# Antibody variants against glycine cleavage system H protein

The target is the glycine cleavage system H protein from Rhodobacterales, a lipoyl carrier in glycine breakdown. The site spans helices, loops and a little strand, mixing acidic, basic and nonpolar side chains.

Target sequence: MKFTEEHLWLRVEDGEDEITVGLSAYGAEQLGEAKFVELPDEGDVVSVDDPVVVIEADDDAVDILAPLDGEITEVNERLVEAPEVISEDPQGDGWLFKMSIDDLDALEELMDEAAYQKYIR

Starting antibody Fv: VH: QITLKESGPTLVKPTQTLTLTCTVSGFSLTSYVVHWIRQPPGKALEWLGVIFTDGSTSYNAAFMSRLTITKDNSKNQVVLTMNNMDPVDTATYYCARINPPIVELAYWGQGTLVTVSS VL: DIQMTQSPSSLSASVGDRVTITCKASQDIDYLLAWYQQKPGKAPKLLIYDASNRFTGVPDRFSGSGYGTDFTFTISSLQPEDIATYFCQQNDGYPYTFGQGTKLEIK

Computed backbone of the complex, before any changes:
């Protein structure tokens, strides 16, 4: 599992070039309780730093930016009805979207969890 | 309500393997790391290691040759295994968790005293 | 490993006194230091994080300061319930390391 400086986790799905993306527990706690989420459309082609998800927490809205180039393959539609799952289980049921990626080397350059735990200190 | 609770044997003979279980409640092991710490009687705390959300670990080098930490996310259990116990390993063993955004150990179990004696 | 040297090892004071405990790291740890209270037979309780920030629910009489290698923990007006051992801990790197503790007693 890989992490970004923007507090996203990325998990590779077995035997595929597809990743699942969500907020780290640290990022979710900094955000506060999620009240509303806008999810991307399946099939959207994204580049690094494109806004992909909007999360409203309390009175603030936060853009979640694409961590890598690729295409959105699946969204967590449960979050439309239950956005609080982002706050309750951010690295499990609170996943945001899945995407296909072309550049596996870019993924491998991201922090592992040990490096990420040092980063957030 | 966030809780951690250590369980396992309180008496172990020298050379035996210690197995302790930390049972957690109120949070998911998929989202939070868990640390193991011990305290010999009348001595300072000693950090043993951490298990990360993806199941990878980091161990204190002083113990890593005989220490294994594993977990079962669906059972809410983190398991410490320490081989070749010696009387100097007599200590109270704790599991603990951080409280993000604070990265210090805010939630501790009650601890379990393990005595290593013939 | 980062060594944490704590002073004094024991301390006796009266209710209402100001109590000061110091902790020194063997290398620069910026502000990455915590203070814990531990009562006999119980787990440590986090009091101060990032050298100077009180954890949730910690009374105002507890405070911390310092940066780099030298850190101070203060109880501004000692209360009877403050009888405990107090520890510093660095979290700049693994392994986490702890001071040997200061046993605080009431006269």
């Amino acid at each position: 599992m890989k992490f970004t400086e923007e507090h996203l986790w990325l998990r590779v799905e077995d035997g595929e070039d597809e990743i699942t993306v969500g907020l780290s527990a640290y990022g979710a706690e900094q955000l506060g309780e999620a009240k509303f989420v806008e999810l991307p459309d399946e099939g959207d082609v994204v580049s690094v730093d494109d806004p992909v998800v909007v999360i409203e927490a309390d009175d603030d809205a936060v853009d979640i930016l694409a961590p890598l180039d690729g295409e959105i393959t699946e969204v967590n539609e449960r979050l439309v009805e239950a956005p609080e799952v982002i706050s309750e289980d951010p690295q499990g049921d609170g996943w945001l979207f899945k995407m296909s990626i072309d550049d596996l080397d870019a993924l491998e350059e991201l922090m592992d969890e040990a490096a990420y735990q040092k980063y957030i200190r | 309500q966030i809780t951690l609770k250590e369980s396992g044997p309180t008496l172990v003979k020298p050379t035996q393997t210690l197995t302790l279980t930390c049972t957690v409640s109120g949070f998911s092991l998929t989202s939070y790391v868990v640390h193991w710490i011990r305290q010999p009687p009348g001595k300072a705390l000693e950090w043993l290691g951490v298990i990360f959300t993806d199941g990878s670990t980091s161990y204190n080098a002083a113990f890593m040759s005989r220490l294994t930490i594993t977990k079962d996310n669906s059972k809410n259990q983190v398991v410490l295994t320490m081989n070749n116990m010696d009387p100097v390993d007599t200590a109270t063993y704790y599991c603990a968790r951080i409280n993000p955004p604070i990265v210090e150990l805010a939630y501790w179990g009650q601890g379990t005293l393990v005595t290593v004696s013939s | 490993d980062i060594q944490m040297t704590q002073s004094p090892s024991s301390l006796s004071a009266s209710v209402g006194d100001r109590v000061t405990i110091t902790c020194k790291a063997s290398q620069d740890i910026d502000y990455l230091l915590a203070w814990y209270q531990q009562k006999p037979g119980k787990a440590p309780k986090l009091l101060i994080y990032d050298a100077s920030n009180r954890f949730t629910g910690v009374p105002d009489r507890f405070s911390g300061s310092g940066y780099g290698t030298d850190f101070t923990f203060t109880i501004s007006s000692l209360q009877p319930e403050d009888i405990a051992t107090y520890f510093c801990q660095q979290n700049d790197g693994y392994p986490y390391t702890f001071g040997q503790g200061t046993k605080l007693e009431i006269k």

All structures and binding outcomes here come from computation, not measurement. Binder residues carry H: (heavy chain) or L: (light chain), and target residues have no prefix. Numbering is sequential along each chain. Each variant is compared with the parent sequence, the best design so far.

## H:P100L

Does H:P100L weaken or strengthen binding to the target?

Prediction: It strengthens binding.

In CDR-H3, H:P100 rests against the helical residues Y26 and E29. Leucine keeps both contacts and also reaches A25, so it may fill this surface better. Nearby, H:P101 shifts from Y26 to E29, and H:Y32 loses its hydrogen bond to E29. This variant becomes the parent sequence.

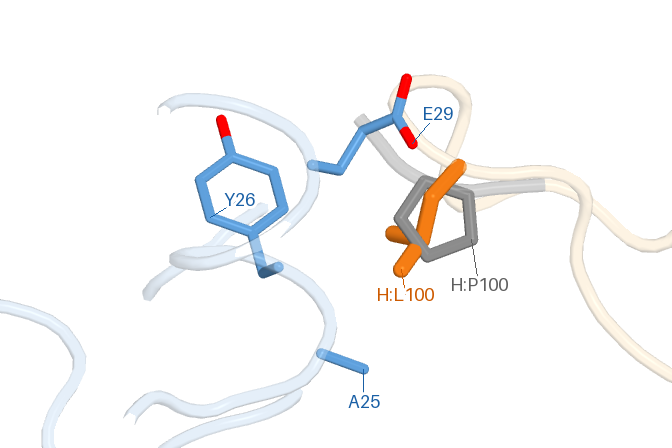
H:P100L beside A25, Y26 and E29, with the old side chain gray, the new one orange and target residues blue. Each close-up shows one of several predicted models, with close polar atoms joined by dashes; the text goes by what most predictions agree on, which may be fewer bonds.

## H:T30R + H:L100P

After H:T30R + H:L100P, how well does the antibody bind?

Prediction: Probably less well than before.

In CDR-H1, arginine gives up threonine's hydrogen bond to D89, instead touching G92 and bonding to Q91 through its backbone. Proline loses the A25 contact. Undoing the previous change could explain the decline alone, so arginine's effect is unclear. Neither change is kept.

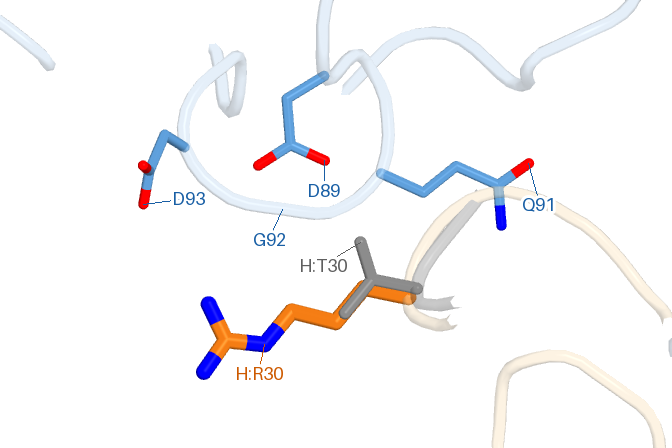
H:T30R with target residues D89, Q91, G92 and D93.

## H:T53E + H:L100D

What consequence does H:T53E + H:L100D have for binding?

Prediction: Binding becomes much weaker.

In the parent sequence, H:T53 of CDR-H2 hydrogen-bonds to Q91 and E113, while H:L100 lies against A25, Y26 and E29. The variant cannot be placed reliably on the target. Each change puts an acid near a target glutamate, making repulsion plausible. Both are dropped.

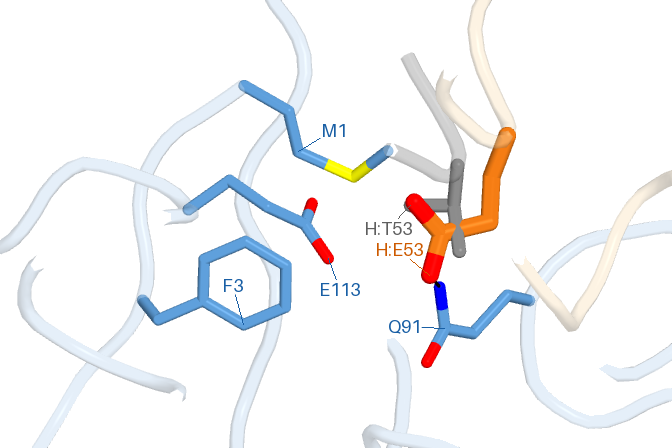
H:T53E with M1, F3, Q91 and E113.

## H:P101H + L:L32E

Briefly, what does H:P101H + L:L32E do to binding?

Prediction: It has little effect.

Proline sits against E29, whereas histidine only grazes E29 and Q30. In CDR-L1, glutamate lies against R121 as leucine does, without forming a salt bridge. Neighboring opposite charges do not necessarily pair. The parent sequence stands.

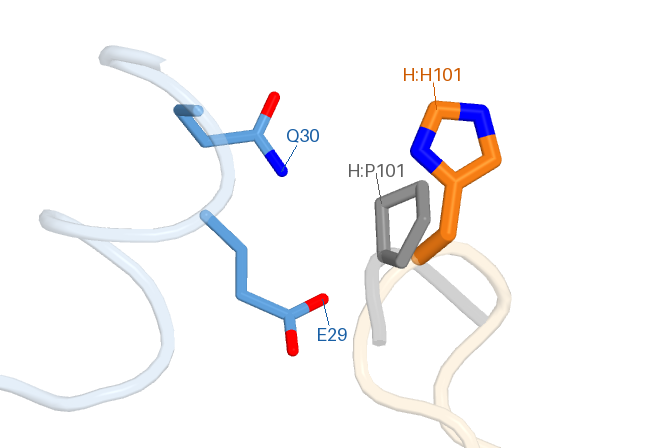
H:P101H beside E29 and Q30.

## H:F52Y + L:Y96E

Could H:F52Y + L:Y96E boost affinity for the target?

Prediction: Yes, it likely boosts binding.

H:Y52 preserves phenylalanine's packing against E113, A114 and Q117. In CDR-L3, L:E96 replaces tyrosine's hydrogen bond and packing at R121 with a salt bridge, and L:N91 gains contact with the same arginine. The charge pair is a plausible cause, though neither change is tested alone. Both enter the parent sequence.

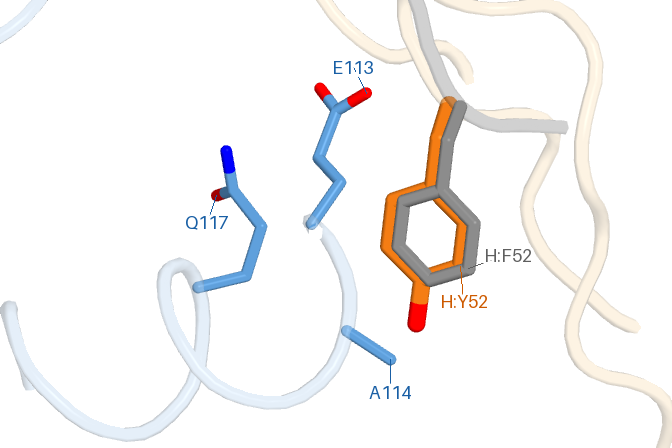
H:F52Y with E113, A114 and Q117.

## H:I98F + L:G93D

Does H:I98F + L:G93D weaken or strengthen binding?

Prediction: It strengthens binding.

H:I98 has no stable target contact, while phenylalanine brushes Q117 and R121. L:G93 only skims R121, while aspartate forms a salt bridge with K118. Elsewhere, H:Y32 regains its bond to E29, H:P101 moves back to Y26, and H:V103 also meets Y26. Added bulk, added charge or both may help. Both changes are carried forward.

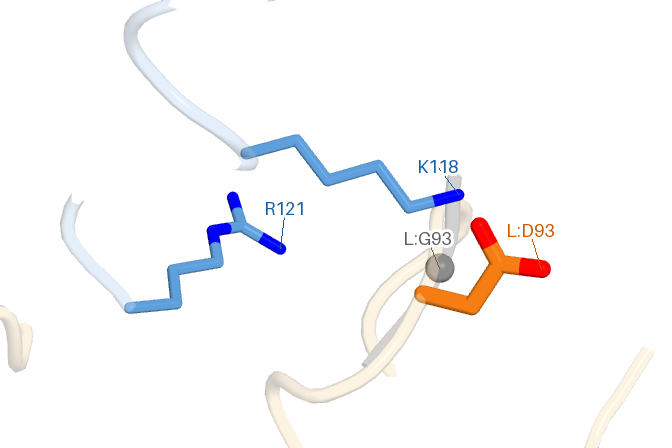
L:G93D with K118 and R121.

## H:Y52D

After H:Y52D, how well does the antibody bind?

Prediction: Probably far less well than before.

Tyrosine covers the helix at E113, A114 and Q117. With aspartate, no dependable bound arrangement emerges. The change probably both removes a broad packing surface and brings negative charge too near E113. Tyrosine stays.

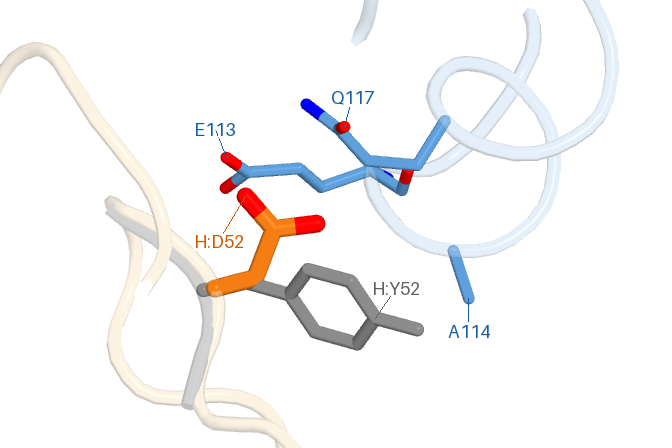
H:Y52D laid onto the parent sequence's pose, with E113, A114 and Q117.

## H:F98Y + L:D93E

What consequence does H:F98Y + L:D93E have for binding?

Prediction: Binding is essentially unchanged.

Tyrosine brushes Q117 and R121 just as phenylalanine does. The longer glutamate loses the K118 salt bridge and only grazes R121. That bridge may therefore be dispensable, unless the two changes offset each other. Neither is adopted.

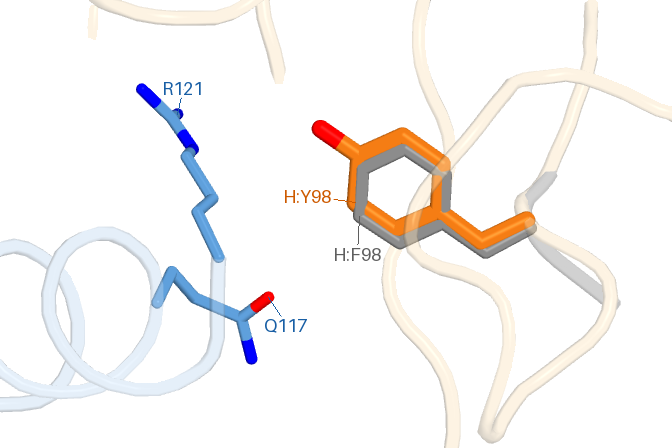
H:F98Y beside Q117 and R121.

## H:Y52H + H:T53R

In brief, how does H:Y52H + H:T53R affect binding?

Prediction: It impairs binding severely.

The antibody sits differently on the target. Histidine gives up tyrosine's helix packing and scarcely reaches R121, while arginine trades threonine's bonds to Q91 and E113 for contact with Y119. A positive charge might seem suited to E113, but arginine may be too long to fit there. The parent sequence is retained.

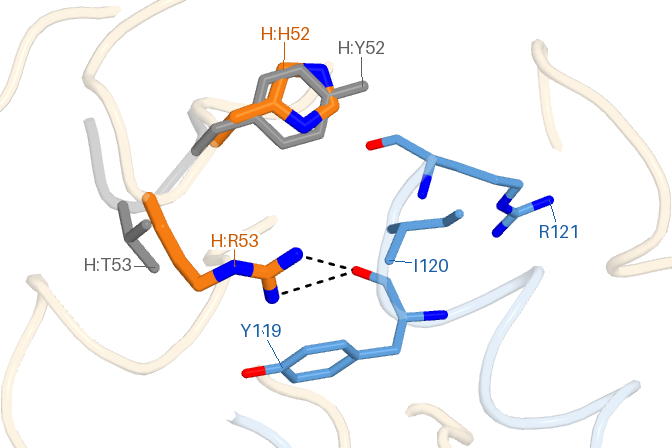
H:Y52H + H:T53R with Y119, I120 and R121, the old binder laid onto the new pose.

## L:N91D + L:Y94L

Could L:N91D + L:Y94L boost affinity?

Prediction: No, binding likely stays level.

Aspartate keeps asparagine's backbone hydrogen bond to R121 and adds packing and a salt bridge. Leucine, however, hardly meets R121, losing tyrosine's hydrogen bond and packing there. Gain and loss may cancel. Neither change is kept.

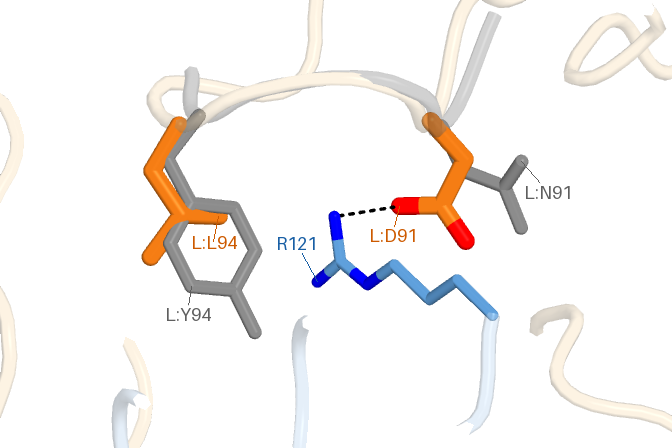
L:N91D + L:Y94L around R121.

## H:S28G

Does H:S28G weaken or strengthen binding?

Prediction: Neither; it holds about steady.

This CDR-H1 serine hydrogen-bonds to D89, whereas glycine makes no lasting target contact. The bond seems to contribute little, as is common when water can substitute for a polar partner. The parent sequence keeps serine.

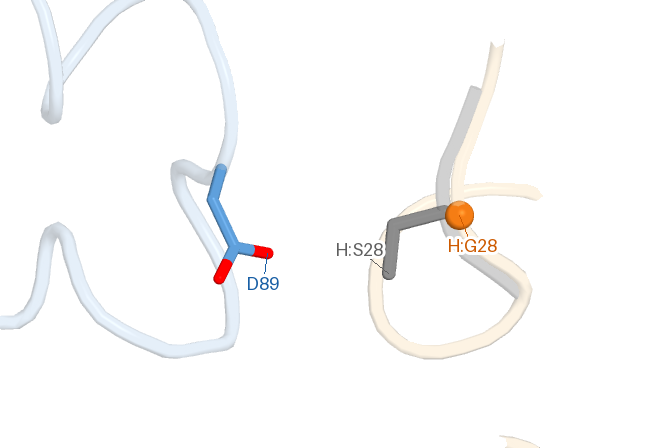
H:S28G beside D89.

## H:T53Q + H:D54Y

After H:T53Q + H:D54Y, how well does the antibody bind?

Prediction: Probably much less well than before.

H:D54 touches M1 and bonds to E113 through its backbone, despite their like charges. Tyrosine would remove that repulsion, yet the variant has no reliable modelled position. The larger side chains may disrupt this loop's fit, including the bonds H:T53 makes to Q91 and E113. Both changes are discarded.

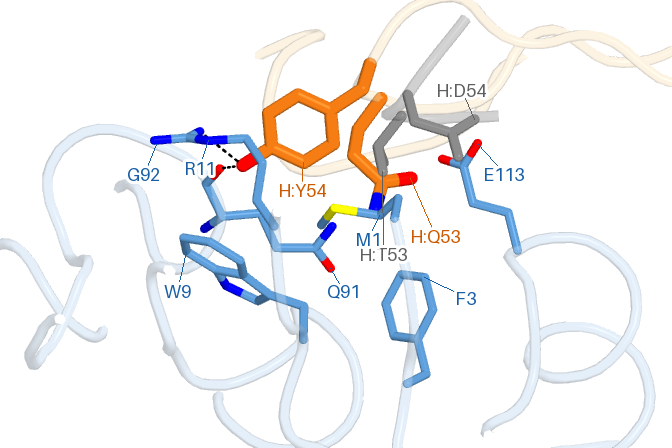
H:T53Q + H:D54Y with target residues including M1, F3, Q91 and E113.

## H:T53Y

What consequence does H:T53Y have for binding?

Prediction: Binding becomes far weaker.

Tyrosine contacts M1, F3, Q91 and E113, keeps the backbone bond to E113 and adds a hydrogen bond to Q117. However, threonine's side-chain bonds to Q91 and E113 disappear, and H:D54 leaves M1. Broader contact apparently cannot replace a small, well-placed hydroxyl group. Threonine stays.

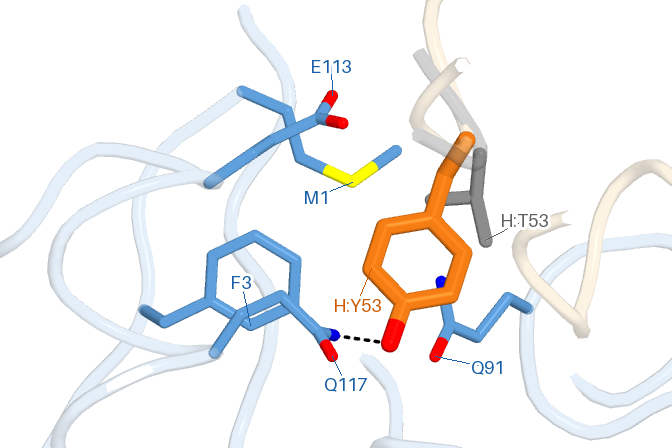
H:T53Y with M1, F3, Q91, E113 and Q117.

## H:S31L + L:N91Y

Could H:S31L + L:N91Y boost affinity?

Prediction: No, it likely reduces binding sharply.

Leucine retains serine's packing against P90 and Q91 and reaches A25, but loses the hydrogen bonds to D89 and the Q91 backbone. Nearby, H:S28 and H:Y32 also lose contacts. L:Y91 gives up asparagine's backbone bond to R121 with no stable replacement. Either change could be responsible, and neither is kept.

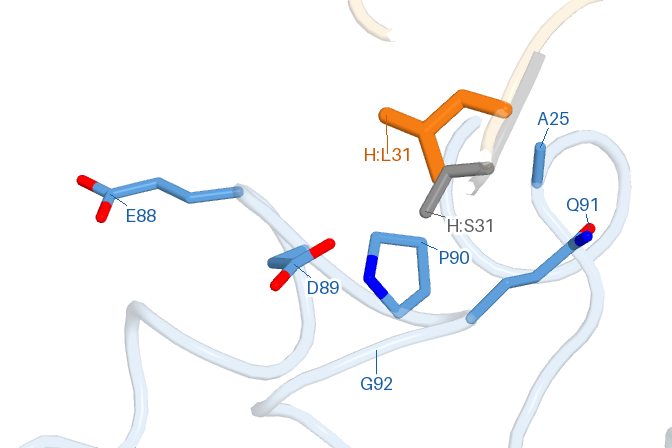
H:S31L with target residues including A25, D89, P90 and Q91.

## The resulting design

The best design combines H:F52Y + H:I98F + H:P100L + L:G93D + L:Y96E. It is predicted to bind far better than the starting antibody, with a confidently modelled interface.

Final sequence: VH: QITLKESGPTLVKPTQTLTLTCTVSGFSLTSYVVHWIRQPPGKALEWLGVIYTDGSTSYNAAFMSRLTITKDNSKNQVVLTMNNMDPVDTATYYCARFNLPIVELAYWGQGTLVTVSS VL: DIQMTQSPSSLSASVGDRVTITCKASQDIDYLLAWYQQKPGKAPKLLIYDASNRFTGVPDRFSGSGYGTDFTFTISSLQPEDIATYFCQQNDDYPETFGQGTKLEIK

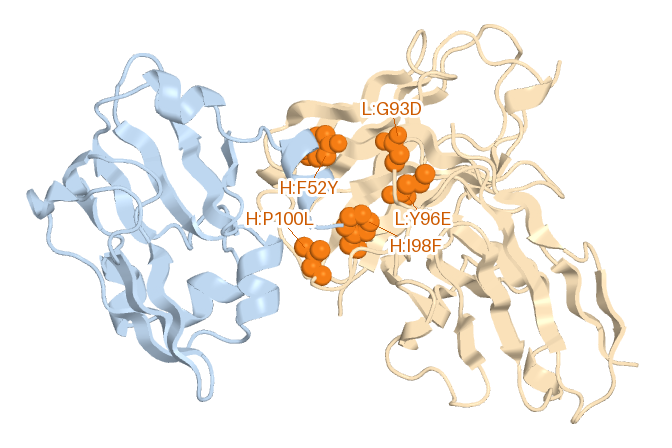
The whole final complex, with the target pale blue, the binder pale orange and side chains that differ from the start as orange spheres.

## What this target wants from a binder

Around Q91 and the E113 helix, the predictions favor an aromatic ring at H:52 and a small hydrogen-bonding threonine at H:53. Serine at H:31 appears to suit the D89 to Q91 loop, and leucine at H:100 is favored over proline against A25, Y26 and E29.

Near the basic K118 and R121, the predictions favor designs with acids at L:93 and L:96 and an aromatic residue at H:98, although these contributions are not isolated. L:N91 and L:Y94 supply further hydrogen bonds to R121. Positions H:28, H:101 and L:32 appear tolerant of the changes tried.

The predictions argue against aspartate at H:52 and tyrosine at H:53. Paired changes also cast doubt on other long side chains at H:53, an acid at H:100, and bulk at H:31 or L:91. Above all, they disfavor trading the hydrogen bonds around Q91 and E113 for extra packing.